Designing a miniprotein for an acidic, partly oily surface

How does a small protein grip a surface that mixes oily side chains with acidic ones? Burying the first is favorable, while the second resist losing their water unless given a polar partner. This site on an SMI1/KNR4 family protein from Streptomyces poses that problem to a helical binder of 63 residues.

Target: MSWVPRIVESIHWDPLSLEIPWDAVEGELHCVLPEDFKELAQTFGAGVFSGFIEIAWTGGVERPLLGEWNSLRQISKVNTFAAEDLQRYGVYQPGGSGLLPWANTYSECQIYWLADSGPPSEWSVIVQDSEGEWSEFKMSASEFIFRVLTEVEFKFSVAEYGSPFYELSSDIEDI

Starting binder: FLRRISRIVPLQWLKWAYLELVSKGVSDIDEIVKYALEIFGEDFPISPEDLRRVFEIFRERFQ

Modelled complex:
């Protein structure tokens, strides 16, 4: 069962039906992305969940998911601190396995999949927190988001601060 | 400010760039900006002026 409908219900969101050129994005990555992530992007668009967690946008010209991936690949090759931090999992490369960034939090957590040649629906969620500590979650992206928003006891949850909500990037003033 | 930057690039990438040069004894913020731009490319969507400001904030934060 997809977790996206549960997120929509929890937020009382009026779902969008955006068209995103996934063939182009996946062609650059040389892999297929999880279907629930594509559903998240198409349902919510560019924006922020509960003022806290933001998925890497893939619609439109900028496509930060690809930019973040390319930046991560480059810095991991040339920077000693990045190479040391990232060596536990490696960075995703076409034809291989490793970290593929897809979200972050305003608490400076970086959120990845551990991407590999297996089914994208089975990729784990990997989080590095602001202190550099790694956590692994055997769950989908949509399940991770839902639990962050709604489950008080979940490690990275913001549920204790209020009911879930969503804000489109176009509605956010970040001066 | 950092919130706006974090929506463009994860702050951790910029922290790695900062730490690398500081660990080698570099204190000139403009050198750190140049290094970041060399890593991320000239199409990187953050201006040198904004990068300078980020690294000045990191200098105060990380001592």
């Amino acid at each position: 069962m997809s977790w996206v409908p549960r997120i929509v219900e929890s937020i009382h969101w009026d779902p969008l039906s955006l068209e995103i050129p996934w063939d182009a994005v996946e062609g650059e990555l040389h892999c297929v992305l999880p279907e629930d992530f594509k559903e998240l992007a198409q349902t919510f668009g560019a924006g922020v969940f509960s003022g806290f967690i933001e998925i890497a946008w893939t619609g439109g010209v900028e496509r930060p998911l690809l930019g973040e991936w390319n930046s991560l690949r480059q810095i991991s090759k040339v920077n000693t601190f990045a190479a040391e931090d990232l060596q536990r999992y490696g960075v995703y490369q076409p034809g291989g396995s490793g970290l593929l960034p897809w979200a972050n939090t305003y608490s400076e957590c970086q959120i990845y999949w551990l991407a590999d040649s297996g089914p994208p629906s089975e990729w784990s969620v990997i989080v590095q927190d602001s202190e550099g500590e790694w956590s692994e979650f055997k769950m989908s992206a949509s399940e991770f988001i839902f639990r962050v928003l709604t489950e008080v006891e979940f490690k990275f949850s913001v549920a204790e601060y209020g009911s879930p909500f969503y804000e489109l990037s176009s509605d956010i003033e970040d001066i | 400010f950092l919130r706006r930057i974090s929506r463009i690039v994860p702050l951790q990438w910029l922290k790695w760039a900062y730490l690398e040069l500081v660990s080698k004894g570099v204190s000139d913020i403009d050198e750190i900006v140049k290094y970041a731009l060399e890593i991320f490319g000239e199409d990187f969507p953050i201006s040198p002026e904004d990068l300078r400001r980020v690294f000045e904030i990191f200098r105060e934060r990380f001592q």

Nothing here was measured, and all structures and effects come from computer prediction. Each step replaces binder residues in the baseline, the best design so far.

What does Glu20Tyr do, given that this second-helix glutamate touches target Asn79 and hydrogen-bonds to Thr80? The result is far inferior by the score. No reliable pose emerges, so one can only suspect that the ring cannot reproduce the glutamate's polar fit.

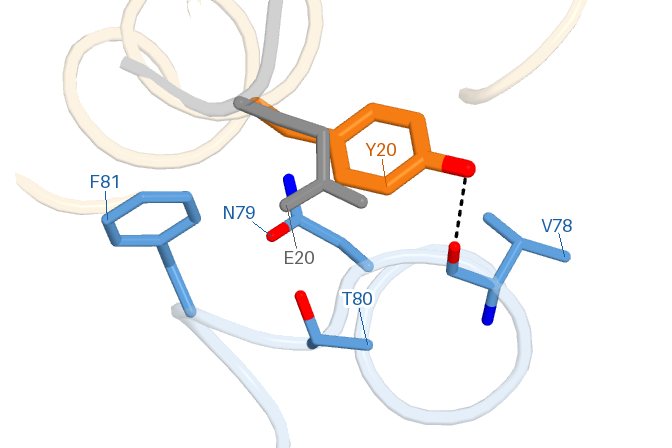
Glu20Tyr near target Asn79, Thr80 and Phe81, with the old side chain gray, the new one orange and target residues blue. Each close-up shows one of several predicted models, with close polar atoms joined by dashes; a bond that most other predictions lack is treated as absent in the text.

Does Glu42Ser matter, at a third-helix position with no lasting target contact? Predicted affinity increases, and this becomes the baseline. Serine makes no lasting contact either, though binder Trp13 gains contacts with target Glu68 and Pro101. Shedding negative charge may suit an acidic target, but the contacts offer no direct explanation.

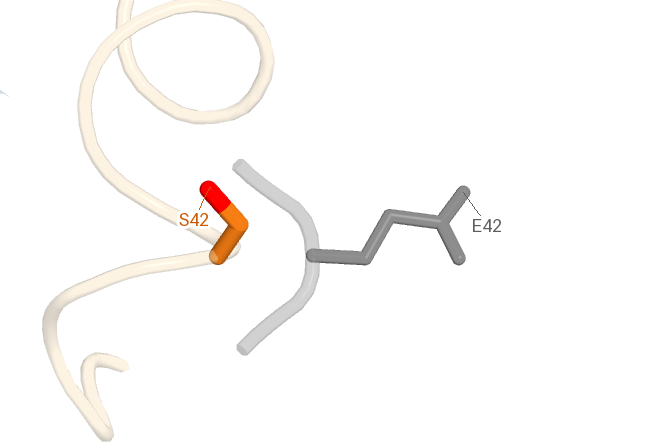
Glu42Ser, with the old binder overlaid on the new pose and no target residue near enough to draw.

What follows from Arg7Glu + Arg61Ala, where the arginines form salt bridges with target Glu54 and Glu108, respectively? The pair is predicted to be very harmful. Both bridges vanish, and Glu7, despite a backbone hydrogen bond to target Arg63, sits near the like-charged Asp174. Poorer charge matching is plausible, though the blame cannot be divided.

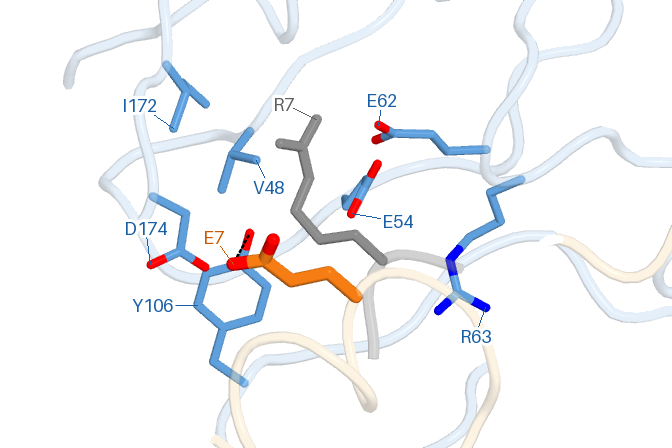
Arg7Glu among target Glu54, Arg63, Tyr106 and Asp174.

How does Pro10Gln fare, in a loop where proline rests against target Arg63 and Gln110? The score is essentially unchanged, and proline stays. Glutamine hydrogen-bonds to target Glu68 and touches Asn104, apparently trading one adequate set of contacts for another.

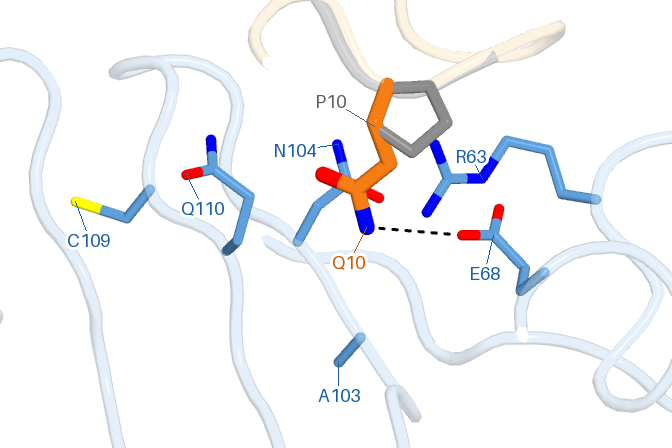
Pro10Gln near target Arg63, Glu68, Asn104 and Gln110.

And Tyr35Ile, where the third-helix tyrosine hydrogen-bonds to target Asn79? It underperforms badly in silico. Isoleucine makes no persistent target contact, probably because it lacks both the reach and the hydroxyl.

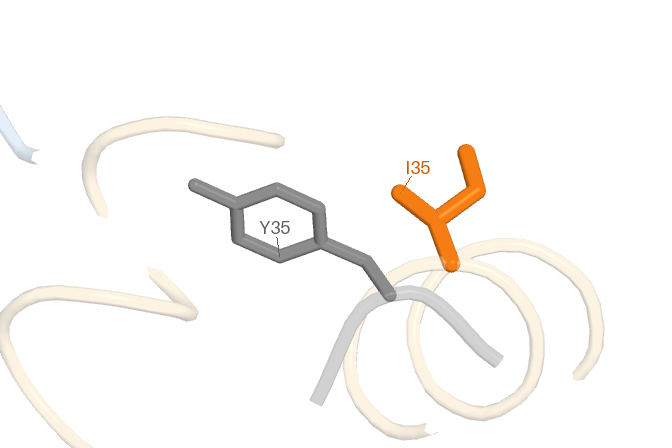
Tyr35Ile, with the old binder overlaid on the new pose and no target residue within drawing range.

What about Asp43Ser, whose aspartate touches target Gly67 and hydrogen-bonds to Ser71? It is predicted to be harmless but no better, and is set aside. Serine keeps both interactions, suggesting that a small polar group suffices.

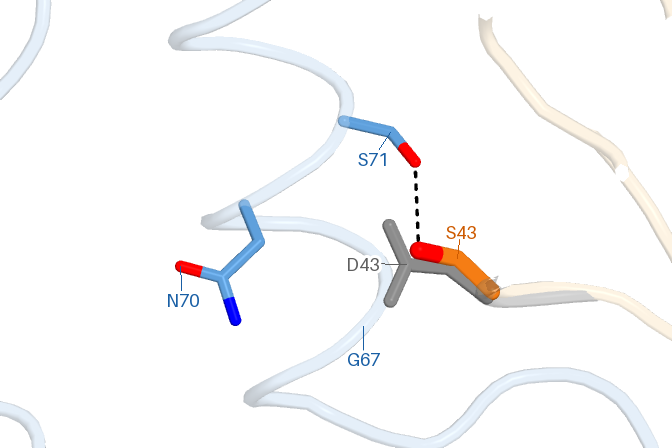
Asp43Ser beside target Gly67, Asn70 and Ser71.

What happens with Trp13Phe, where the second-helix tryptophan lies against target Glu68, Ser71, Leu72 and Pro101 and hydrogen-bonds to Tyr112? It outperforms the baseline in silico and is carried forward. Phenylalanine keeps only the first three partners, and binder Arg7 loses its salt bridge. The smaller ring may sit more comfortably, even with fewer contacts.

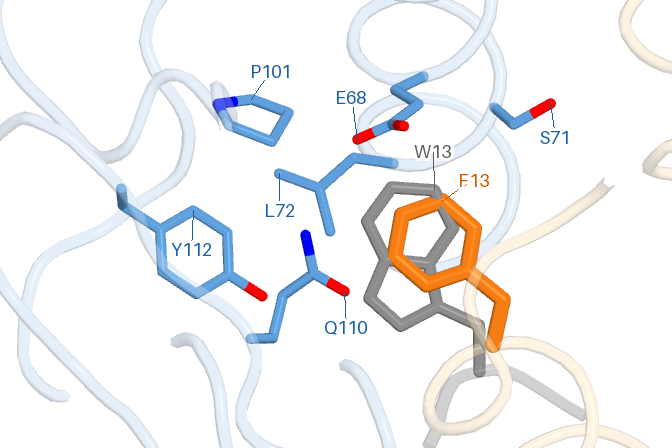
Trp13Phe among target Glu68, Ser71, Leu72, Pro101 and Tyr112.

How does Leu19Glu affect the spot where the second helix meets target Phe81? Predicted affinity decreases sharply. Glutamate still touches the ring, but a charge is probably costly against that nonpolar face. Binder Asp43 also loses its contacts.

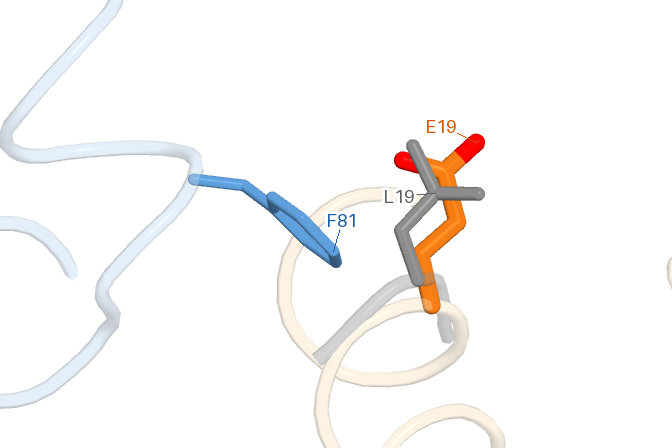
Leu19Glu against target Phe81.

What comes of Arg4Ala + Leu19Met, whose original residues touch target Asp174 and Phe81, respectively? The score barely moves, and neither is kept. Both contacts persist, and methionine preserves the oily character of leucine.

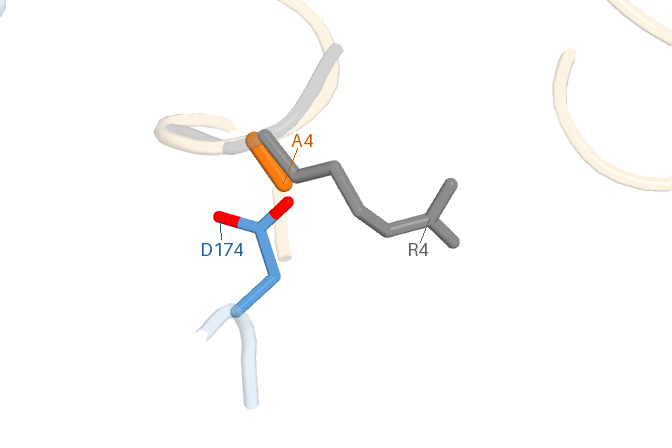
Arg4Ala beside target Asp174.

Where does Phe13Ile + Arg61Lys lead, with the ring against target Glu68, Ser71 and Leu72 and the arginine paired with Glu108? The combination is predicted to diminish binding greatly. Lysine keeps the salt bridge, while isoleucine trades target Glu68 for Ile75. A branched side chain may substitute poorly for a flat ring, but neither replacement is tested alone.

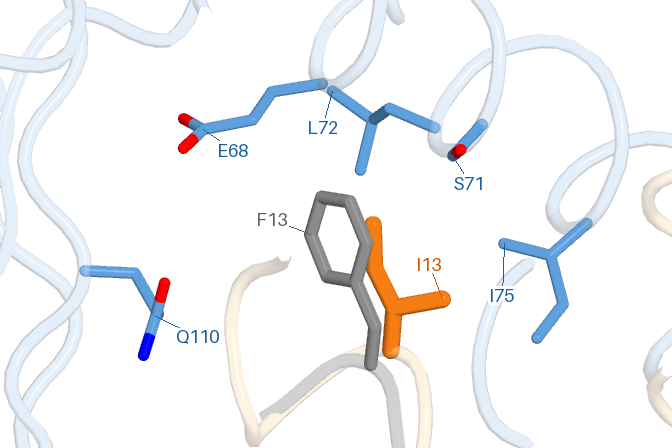
Phe13Ile near target Glu68, Ser71, Leu72 and Ile75.

What does Leu19Met do by itself, at the contact with target Phe81? It is level with the baseline by the score, so leucine remains. Methionine covers the same ring, suggesting that nonpolar character matters more here than exact shape.

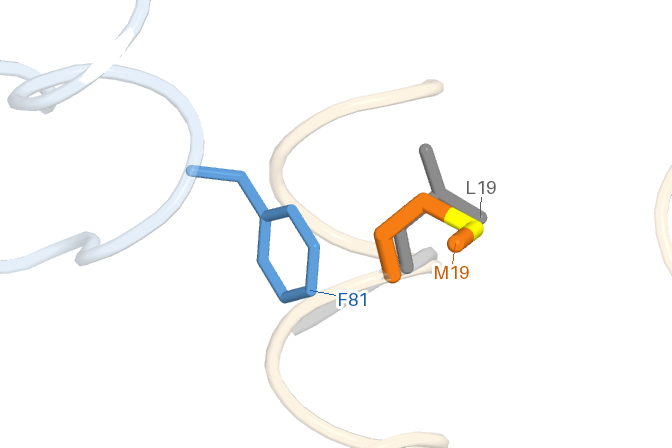
Leu19Met against target Phe81.

How does the second helix respond to Ala17Tyr, where alanine only grazes target Ile75 and Asn79? The replacement is predicted to be strongly harmful. Tyrosine presses on Ile75, but binder Glu20 loses contact and a hydrogen bond with target Thr80. The added bulk probably disturbs its neighbor's fit.

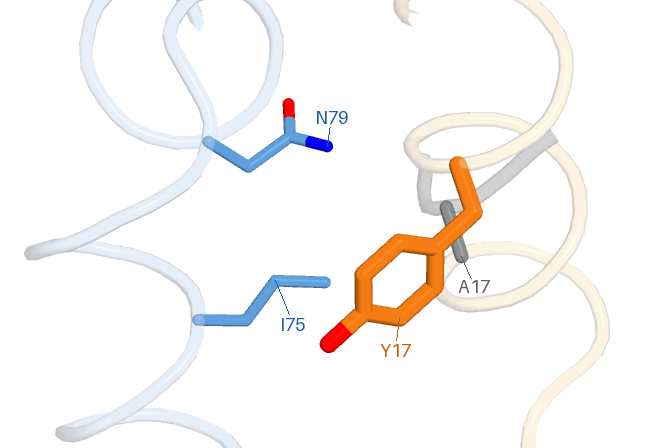
Ala17Tyr beside target Ile75 and Asn79.

What of Phe13Tyr + Pro45Lys, with the ring on target Glu68, Ser71 and Leu72 and the loop proline lacking a regular partner? The pair is predicted to boost binding and becomes the baseline. Tyrosine keeps those contacts and hydrogen-bonds to the backbone of Glu68, lysine reaches target Glu62, and binder Arg7 regains its salt bridge. Either replacement could contribute.

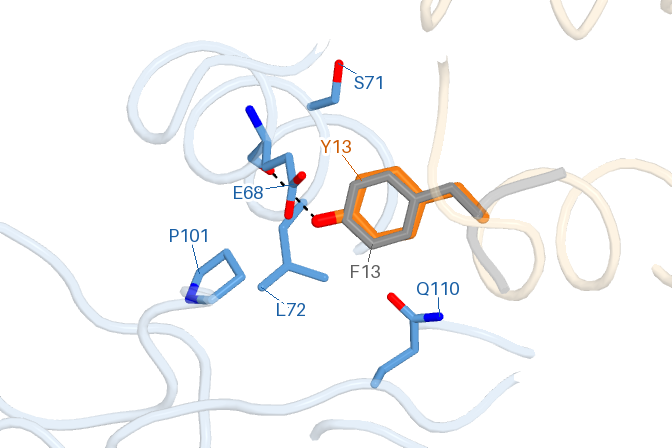
Phe13Tyr among target Glu68, Ser71 and Leu72.

What is the effect of Trp16Asn? This second-helix tryptophan touches target Leu72, Ile75, Phe81, Ala82, Asp85 and Leu86, with hydrogen bonds to Asp85 and, through backbone, Asn79. Predicted affinity decreases steeply. The binder adopts a different pose, with asparagine touching only Phe81, presumably because it cannot fill the largely oily pocket.

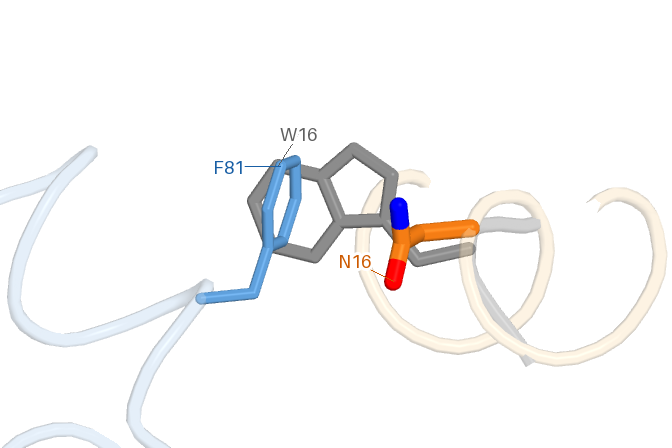
Trp16Asn near target Phe81, with the old binder overlaid on the new pose.

Does Arg3Trp change things, where the first-helix arginine leans on target Tyr106? It ties with the baseline in silico and is not adopted. Tryptophan adds target Val48 and Thr105, but binder Arg7 stops resting on Tyr106, so the changes may cancel.

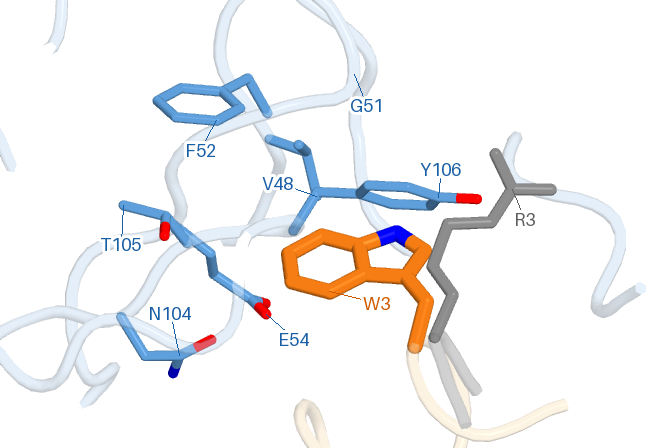
Arg3Trp near target Val48, Thr105 and Tyr106.

What about Ile8Asp, at a first-helix position without a consistent target partner? It is predicted to be neutral, and isoleucine stays. Aspartate just brushes target Glu62 and Arg63, perhaps too lightly to matter. Binder Arg7 loses its salt bridge at no evident cost.

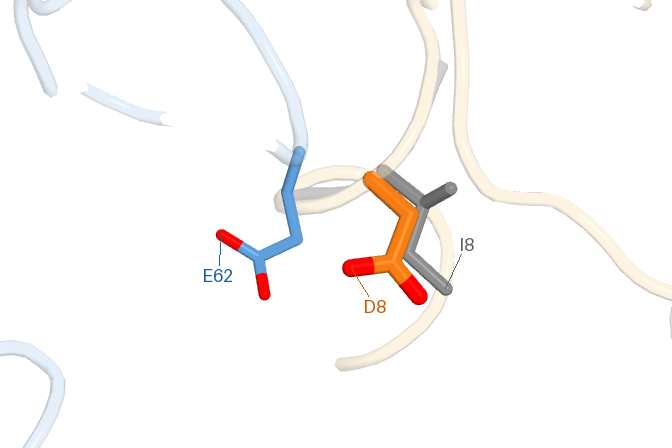
Ile8Asp near target Glu62.

How does Tyr13Trp compare, given tyrosine's hold on target Glu68, Ser71 and Leu72? It is inferior by the score. Tryptophan reaches target Pro101, Gln110 and Tyr112 but gives up Ser71 and the hydrogen bond to the Glu68 backbone. A single ring again seems the better fit.

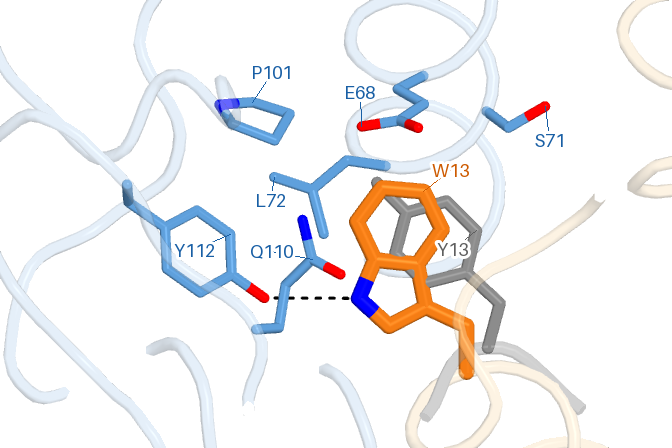
Tyr13Trp among target Glu68, Ser71, Pro101, Gln110 and Tyr112.

What does Tyr35Leu do at the hydrogen bond to target Asn79? It underperforms in silico. Leucine finds no stable partner, and binder Ile39 loses target Ile75. Together with the isoleucine result, this suggests that oiliness cannot replace tyrosine's reach and hydroxyl.

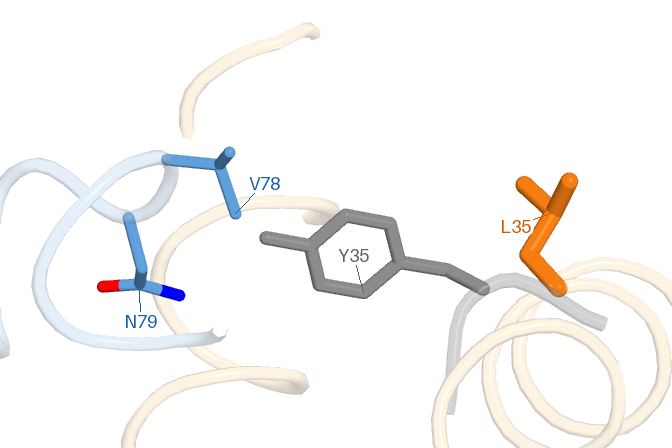
Tyr35Leu near target Val78 and Asn79.

And Lys45Phe, where the loop lysine touches target Glu62? Predicted affinity holds steady, and lysine is retained. Phenylalanine makes no lasting contact, so the lysine's appears dispensable. That points toward Tyr13 in the earlier paired gain, although removing proline could also have helped.

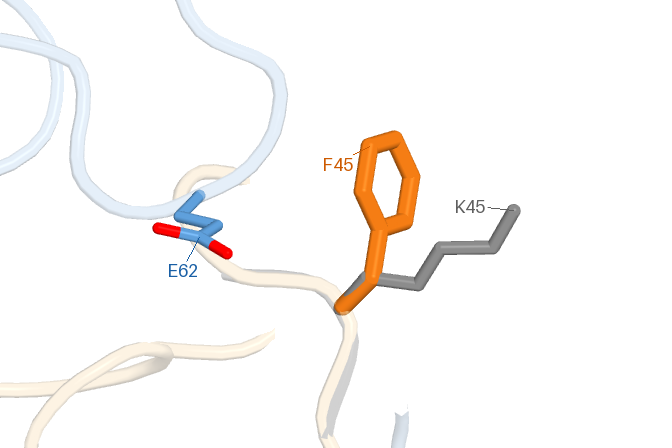
Lys45Phe near target Glu62.

The best design overall differs from the start by Trp13Tyr + Glu42Ser + Pro45Lys. It is far superior by the score, and its interface is modelled with confidence.

Final binder: FLRRISRIVPLQYLKWAYLELVSKGVSDIDEIVKYALEIFGSDFKISPEDLRRVFEIFRERFQ

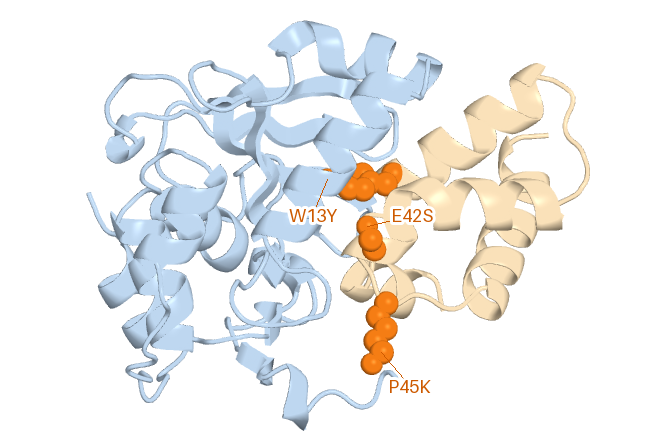
The final complex, with the target pale blue, the binder pale orange and side chains that differ from the start as orange spheres.

What, then, does this target want? The predictions favor a core built on the binder's second helix: tryptophan at 16 in the pocket lined by target Leu72, Ile75 and Phe81, a single aromatic ring at 13, and leucine or methionine at 19. Around it they favor hydrogen bonds from binder Glu20 to target Thr80 and from binder Tyr35 to target Asn79, with a small residue at 17 and serine over glutamate at 42.

Positive charges at binder positions 7 and 61 suit the acidic surroundings, though their separate worth is unresolved, while positions 3, 4, 8, 10, 43 and 45 tolerate the alternatives tried. The predictions argue against charge at 19, bulky rings at 17 or 20, a small polar residue at 16 and aliphatic side chains at 35.